User: The target is a metal-binding protein from Streptosporangiaceae: MSVVTTYAVEGMTCGGCANRVRSALTTGIPGVDVIEVDPKAGRVQLSSAAPVSEEAVQAAVEKSGYRFAGILS

The starting antibody Fv, numbered sequentially along each chain, is: VH: EVQLVESGGGLVKPGGSLRLSCAASGFTFSSYTMHWVRQAPGKGLEWVSSISWNGRYTYYADSVKGRFTISRDNSGNSLFLQMNSLRVEDTAVYYCARPMPIGGYTYGDGGLDNWGQGTLVTVSS VL: QSVLTQTPSASGTPGQRVTISCSGSRSNIGDDDVYWFQQFPGAAPQLLIYRDNNRPSGVPARFSGSKSDTSASLAISGLRSEDEAHYYCAAIDLSLDAYVFGGGTKVTVL

A model of the two together, with the target as the first chain:
Amino acid sequence: MSVVTTYAVEGMTCGGCANRVRSALTTGIPGVDVIEVDPKAGRVQLSSAAPVSEEAVQAAVEKSGYRFAGILS
Amino acid sequence: EVQLVESGGGLVKPGGSLRLSCAASGFTFSSYTMHWVRQAPGKGLEWVSSISWNGRYTYYADSVKGRFTISRDNSGNSLFLQMNSLRVEDTAVYYCARPMPIGGYTYGDGGLDNWGQGTLVTVSS
Amino acid sequence: QSVLTQTPSASGTPGQRVTISCSGSRSNIGDDDVYWFQQFPGAAPQLLIYRDNNRPSGVPARFSGSKSDTSASLAISGLRSEDEAHYYCAAIDLSLDAYVFGGGTKVTVL
Repeated sequence: MSVVTTYAVEGMTCGGCANRVRSALTTGIPGVDVIEVDPKAGRVQLSSAAPVSEEAVQAAVEKSGYRFAGILS
Repeated sequence: EVQLVESGGGLVKPGGSLRLSCAASGFTFSSYTMHWVRQAPGKGLEWVSSISWNGRYTYYADSVKGRFTISRDNSGNSLFLQMNSLRVEDTAVYYCARPMPIGGYTYGDGGLDNWGQGTLVTVSS
Repeated sequence: QSVLTQTPSASGTPGQRVTISCSGSRSNIGDDDVYWFQQFPGAAPQLLIYRDNNRPSGVPARFSGSKSDTSASLAISGLRSEDEAHYYCAAIDLSLDAYVFGGGTKVTVL
């Protein structure tokens, strides 16, 4: 069964923002599937076979230029 | 009003070093990714380096990797570029630039809406 | 060669429409936003168009941007003598982790 986790991400205010975040996550975390990037809601949803470290998600989000604001669910 | 003021340019021999500074005012410097862009005389714009708002992530053009180091001091509202092993082809005007704020802030926008006046670096024997 | 390829020059008479092209790839124009800069001689560049087709405050409506697939265009309608400048496209390239500029287009008003 895959693990689905939702994260809060601030500062995504453009169309290209979703693609930057998606690219950083898929490149930085092998095996992760990005289910959704919702810039207006400030949410990112990931699916993976095993739990992904919060630090890895934070690093990918910050590399793309946005603020990681924690786990939502 | 936003101001960016570069300094530290000058004449240097090949193999030498210079440190450029960019003094920022009129905005919350620590909320913005910052960029260095250069322009050789009579040539186009060339991106040099970027640094994330928190200083944790840095990016370099291939032409400068291993020779240049970008850094920032958020408490002193300053951006820096340490340039080592300078070459004649590094001769250019160097600009610091800030991305435009969207929705009150943005870290990753590529719309560079504020530029300094530039500082000239001349590398010549 | 620039990662983004621009037409090197364009010209027109006052009142004409001039179009500048910028050709890139999926990893930049295709998957990210396009920006345009105007530069007058001796001055720093100024942001003209952001996120493909938006104008900053103070930029006249006769400047417009568009993109299709991996190419972008800047159009200047109602060309004026004050539009004589260099114009640069730019984008973030997601595969190179780099901010990239086109080589620039010199617009001449005849």

All structures, and all verdicts on whether a swap strengthens, weakens or maintains binding, are computed rather than measured.

What does light-chain L94G do?

Reply: It is expected to hurt, so the starting design remains the reference. Leu94 in CDR-L3 rests against target Asn19 and Arg20. The mutant's placement is uncertain, but glycine has no side chain to supply that packing.

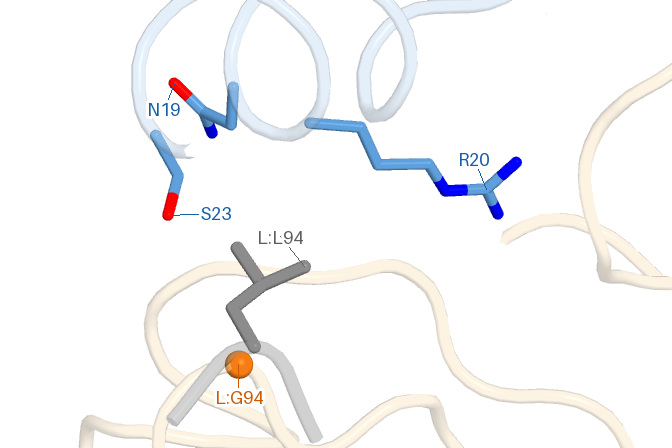
Light-chain L94G laid onto the reference pose, with the old residue gray, the new one orange and target Asn19, Arg20 and Ser23 blue. In every panel, a dashed line is a polar contact in that particular model; the text follows the consensus of the predictions, so the two can differ.

User: How about heavy-chain N54Y+Y107Q with light-chain D32S+I92Y?

Reply: This mutant ranks lower. In the reference, heavy-chain Asn54 hydrogen-bonds to target Glu62, and heavy-chain Tyr107 lies along target Gly65, Tyr66 and Arg67. Light-chain Asp32 forms a salt bridge with target Arg20, which light-chain Ile92 grazes. With four swaps and no reliable structure, none can be singled out.

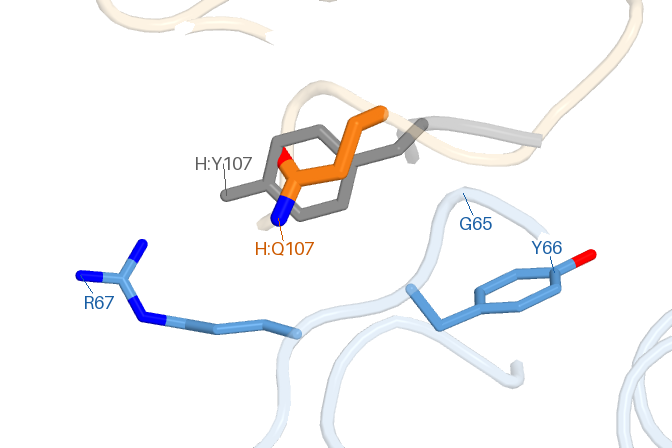
Heavy-chain Y107Q with target Gly65, Tyr66 and Arg67.

User: And light-chain L94I?

Reply: It is predicted to be tolerated, and the reference keeps leucine. The new contacts are uncertain, but the contrast with glycine suggests that aliphatic bulk is useful beside target Asn19 and Arg20.

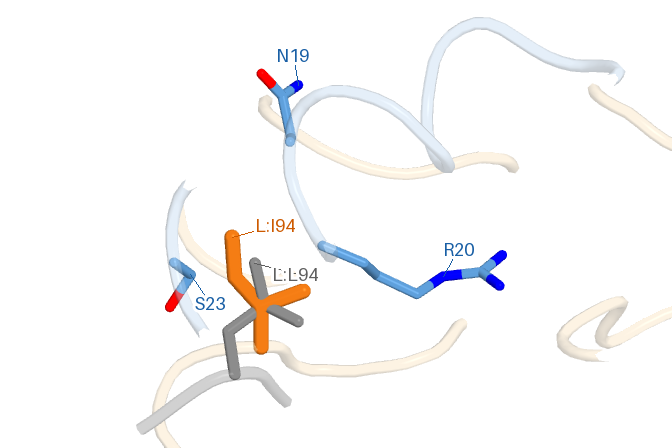
Light-chain L94I with target Asn19, Arg20 and Ser23.

User: What happens with light-chain D32P?

Reply: The swap is predicted to be damaging. Asp32 in CDR-L1 leans on target Arg20 and pairs with its charge. Proline cannot be placed reliably, but it removes the charge and constrains the backbone, either of which might matter.

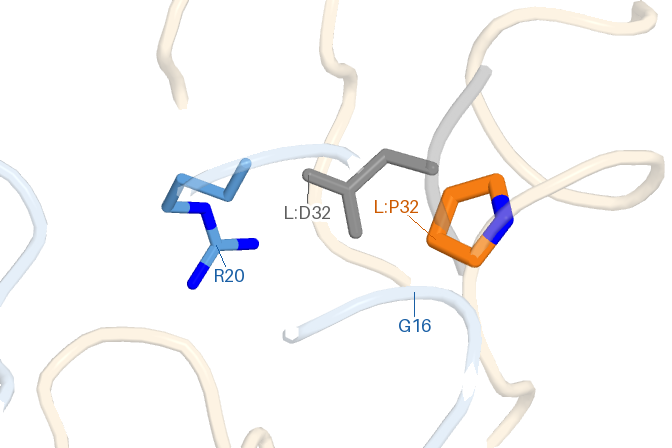
Light-chain D32P with target Gly16 and Arg20.

User: What about heavy-chain R56K+Y57F+T106I with light-chain D32L?

Reply: It ranks about level and is not kept. On the heavy chain, Lys56 only skims target Glu62, where arginine made a salt bridge. Phe57 still covers target Ala59, Glu62 and Lys63 but lacks the hydroxyl that bonded to Ala59's backbone. Position 106 has no lasting contact either way. Light-chain Leu32 gives up the salt bridge but sits against target Gly16 and Arg20. These polar links therefore seem dispensable, at least in this combination.

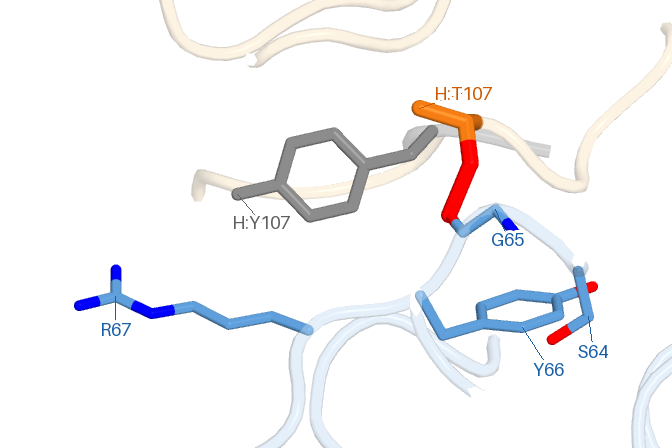
Heavy-chain Y57F+R56K with target Gln58, Ala59, Glu62 and Lys63.

User: That skips a mutant. Before those four swaps comes heavy-chain Y107T, made on the same reference. How does it fare?

Reply: It too is expected to make little difference, so tyrosine stays. Tyr107 in CDR-H3 spans target Gly65, Tyr66 and Arg67 and hydrogen-bonds to Arg67. Thr107 instead pairs backbone to backbone with Gly65. Heavy-chain Tyr105 takes over the Arg67 bond while losing its packing against target Glu10 and Gly11, so the loop may compensate by rearranging.

User: And heavy-chain N54T+Y105E with light-chain D33H+L94F, which directly follows Y107T?

Reply: That combination ranks lower. In the reference, heavy-chain Asn54 and Tyr105 hydrogen-bond to target Glu62 and Glu10, respectively. Light-chain Asp33 brushes target Cys14, Gly16 and Arg20, and light-chain Leu94 meets target Asn19 and Arg20. Glu105 might repel Glu10, but the mutant's pose is unresolved and no swap is isolated.

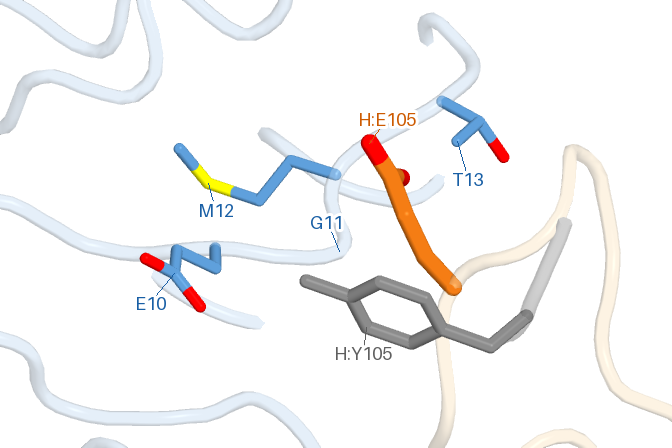
Heavy-chain Y105E with target Glu10, Gly11, Met12 and Thr13.

User: Where does the subsequent mutant, heavy-chain R56K+Y57F+T106I with light-chain D32L, leave things?

Reply: Since it ranks about level, the starting design is still the reference.

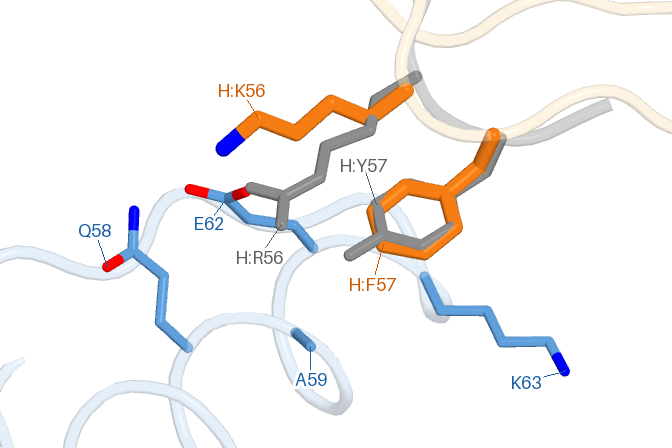
Heavy-chain Y57F+R56K beside target Gln58, Ala59, Glu62 and Lys63.

User: What does heavy-chain S52R with light-chain D97W do?

Reply: The pair is expected to help and becomes the reference. Heavy-chain Ser52 has no lasting contact, whereas the longer arginine hydrogen-bonds to the backbone of target Lys63 and rests on Gly65. Light-chain Asp97 only grazes Lys63, while tryptophan's broad ring covers target Ser23, Ala24 and Ser64. Heavy-chain Trp53 also gains packing against target Gly65 and Tyr66, though heavy-chain Arg56 loses its salt bridge and Tyr57 its hydrogen bond. The added coverage plausibly outweighs those losses, but the swaps' shares are unknown.

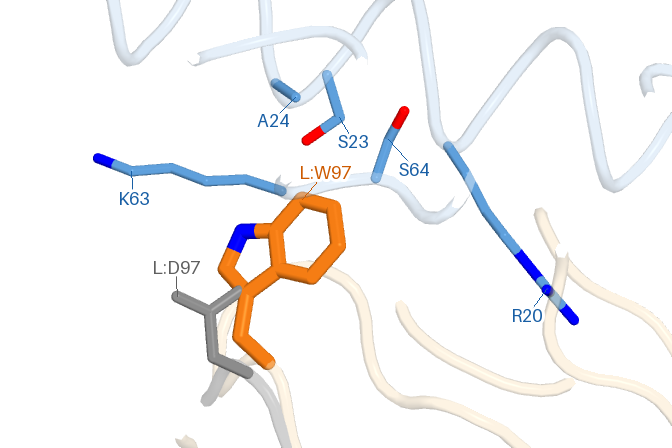
Light-chain D97W with target Arg20, Ser23, Ala24, Lys63 and Ser64.

User: How about heavy-chain G108N+D109G?

Reply: It is expected to hurt. In the reference, the backbones of Gly108 and Asp109 bond to target Gly65 and Arg20, respectively. Asn108 bonds to both, while Gly109 hardly reaches Arg20. Polar links appear elsewhere, but Arg20 loses packing from light-chain Asp32 and a hydrogen bond from light-chain Tyr35. Disturbing that arginine's surroundings may be the cost.

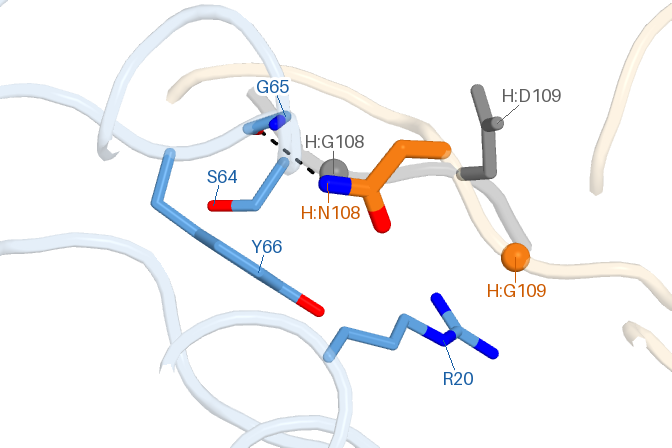
Heavy-chain G108N+D109G with target Arg20, Ser64, Gly65 and Tyr66.

User: And light-chain R51I?

Reply: This ranks higher and is carried forward. Both residues contact target Cys14 from CDR-L2, and heavy-chain Ile102 regains packing against target Thr13. A compact nonpolar side chain may suit the cysteine better than a long charged one.

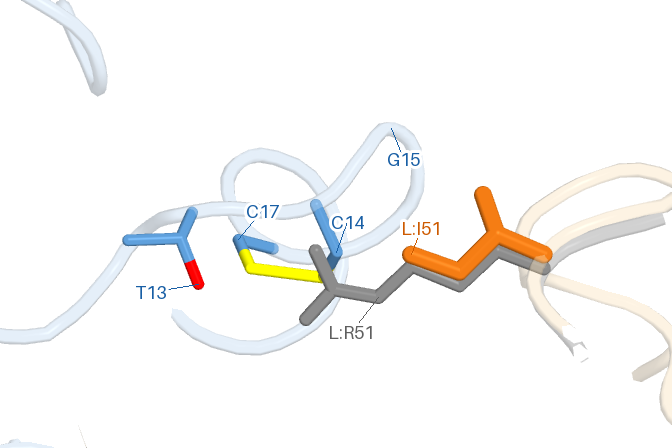
Light-chain R51I with target Thr13, Cys14, Gly15 and Cys17.

User: What about heavy-chain I102Y+Y105T+G110Q with light-chain Y35K?

Reply: The set is predicted to be advantageous, and all four swaps join the reference. On the heavy chain, Tyr102 keeps isoleucine's packing against target Thr13 without its backbone hydrogen bond. Thr105 meets only target Gly11, where tyrosine also covered Glu10 and Thr13. Gln110 lightly reaches target Thr13, Cys14 and Cys17, where glycine had no lasting contact. Light-chain Lys35 replaces a glancing contact with target Arg20 by a nearby like charge, normally a liability.

Elsewhere, heavy-chain Arg52, Tyr59 and Tyr107 gain contacts, while light-chain Asp32 and Ile51 lose packing. These mixed changes do not clearly explain the gain.

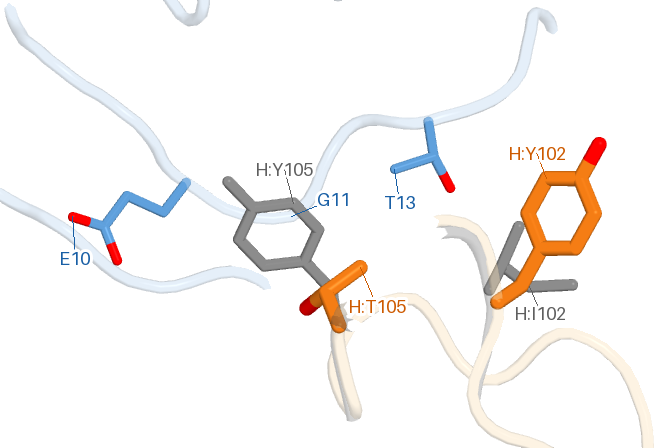
Heavy-chain Y105T+I102Y with target Glu10, Gly11 and Thr13.

User: What does light-chain L96R do?

Reply: It is predicted to be neutral and is not adopted. Neither residue steadily engages the target, which fits that outcome, although light-chain Trp97 loses its packing against target Ser23.

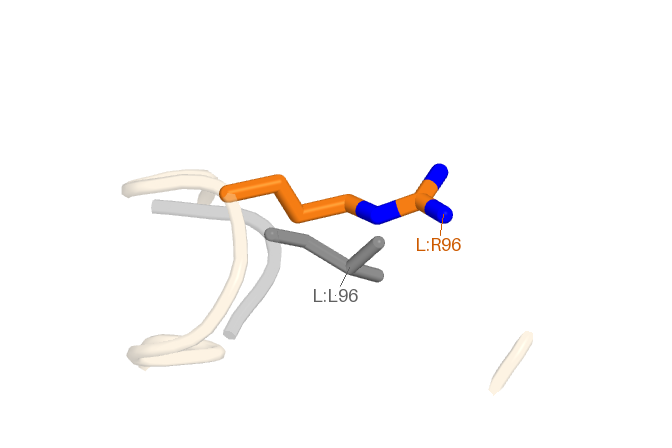
Light-chain L96R, with no target residue near enough to draw.

User: How does heavy-chain T105L fare?

Reply: It ranks lower, so threonine stays. Both side chains sit against target Gly11, and the contacts leave the difference unexplained.

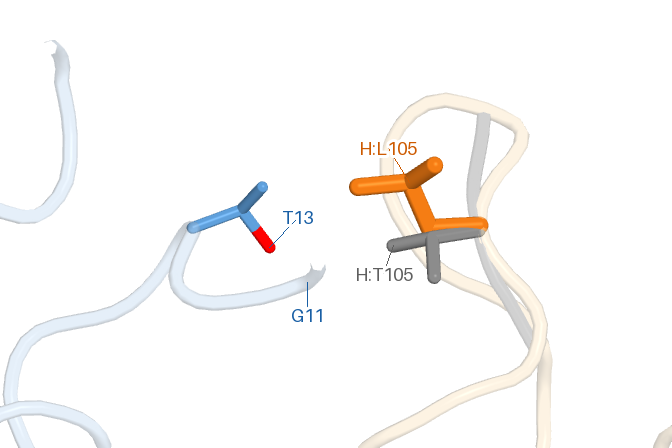
Heavy-chain T105L with target Gly11 and Thr13.

User: And heavy-chain Y59M?

Reply: This swap is expected to help and enters the reference. Tyr59 in CDR-H2 lies against target Lys63 and bonds to its backbone, whereas methionine only brushes it. However, heavy-chain Trp53 gains packing against target Arg67, and heavy-chain Thr105 against target Thr13. The benefit may be indirect, with a flexible side chain letting the loops settle differently.

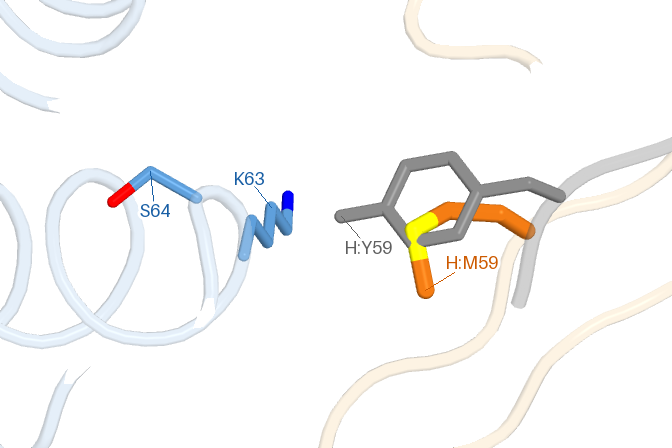
Heavy-chain Y59M with target Lys63 and Ser64.

User: What about heavy-chain W53Q+Y57R+Y102F+G108K?

Reply: It ranks far lower. In the reference, Trp53 and Tyr57 cover the target surface around Glu62, Tyr102 meets target Thr13 and Cys14, and Gly108's backbone bonds to target Arg20 and Gly65. Losing two aromatic rings or crowding the glycine's site could be costly, but there is no dependable pose and the causes cannot be separated.

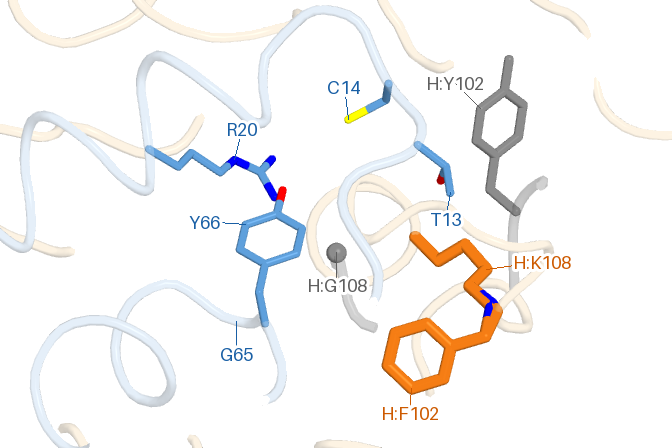
Heavy-chain Y102F+G108K laid onto the reference pose, with target Thr13, Cys14, Arg20, Gly65 and Tyr66.

User: Which design is best overall?

Reply: The one carrying heavy-chain S52R+Y59M+I102Y+Y105T+G110Q and light-chain Y35K+R51I+D97W. It ranks far higher than the start, and its interface is predicted with confidence.

Its sequence is: VH: EVQLVESGGGLVKPGGSLRLSCAASGFTFSSYTMHWVRQAPGKGLEWVSSIRWNGRYTMYADSVKGRFTISRDNSGNSLFLQMNSLRVEDTAVYYCARPMPYGGTTYGDQGLDNWGQGTLVTVSS VL: QSVLTQTPSASGTPGQRVTISCSGSRSNIGDDDVKWFQQFPGAAPQLLIYIDNNRPSGVPARFSGSKSDTSASLAISGLRSEDEAHYYCAAIDLSLWAYVFGGGTKVTVL

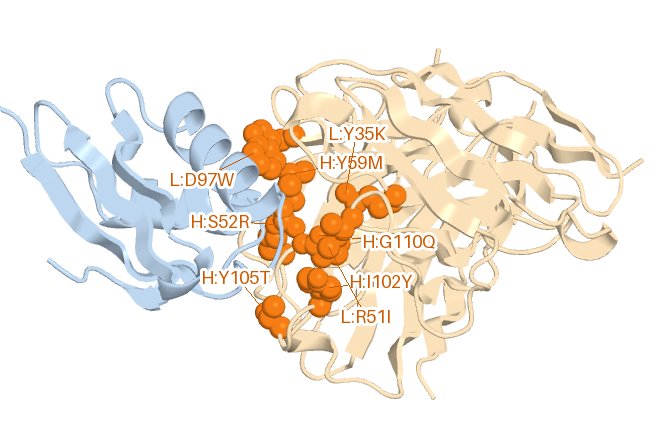
The final complex, with the target pale blue, the binder pale orange and side chains that differ from the start as orange spheres.

User: What does this target want from a binder?

Reply: The predictions favor broad packing supported by backbone hydrogen bonds. Along target Ala59 to Arg67, that means aromatic rings at heavy-chain 53 and 57, a long hydrogen-bond donor at 52 and a polar Asn54, with methionine preferred to tyrosine at 59. Heavy-chain 107 accepts tyrosine or threonine.

Around target Asn19 to Ala24, they favor aliphatic bulk at light-chain 94 and tryptophan at 97, which arrives together with heavy-chain Arg52. Target Arg20 is held by light-chain Asp32 and the backbones of heavy-chain Gly108 and Asp109. Near target Gly11 to Cys14, they favor heavy-chain Tyr102, Thr105 and Gln110, as a set with light-chain Lys35, and isoleucine over arginine at light-chain 51.

The predictions argue against glycine at light-chain 94, proline at light-chain 32 and leucine at heavy-chain 105. Replacing heavy-chain Gly108 or stripping the CDR-H2 rings at 53 and 57 also looks risky, though that evidence comes only from combined swaps.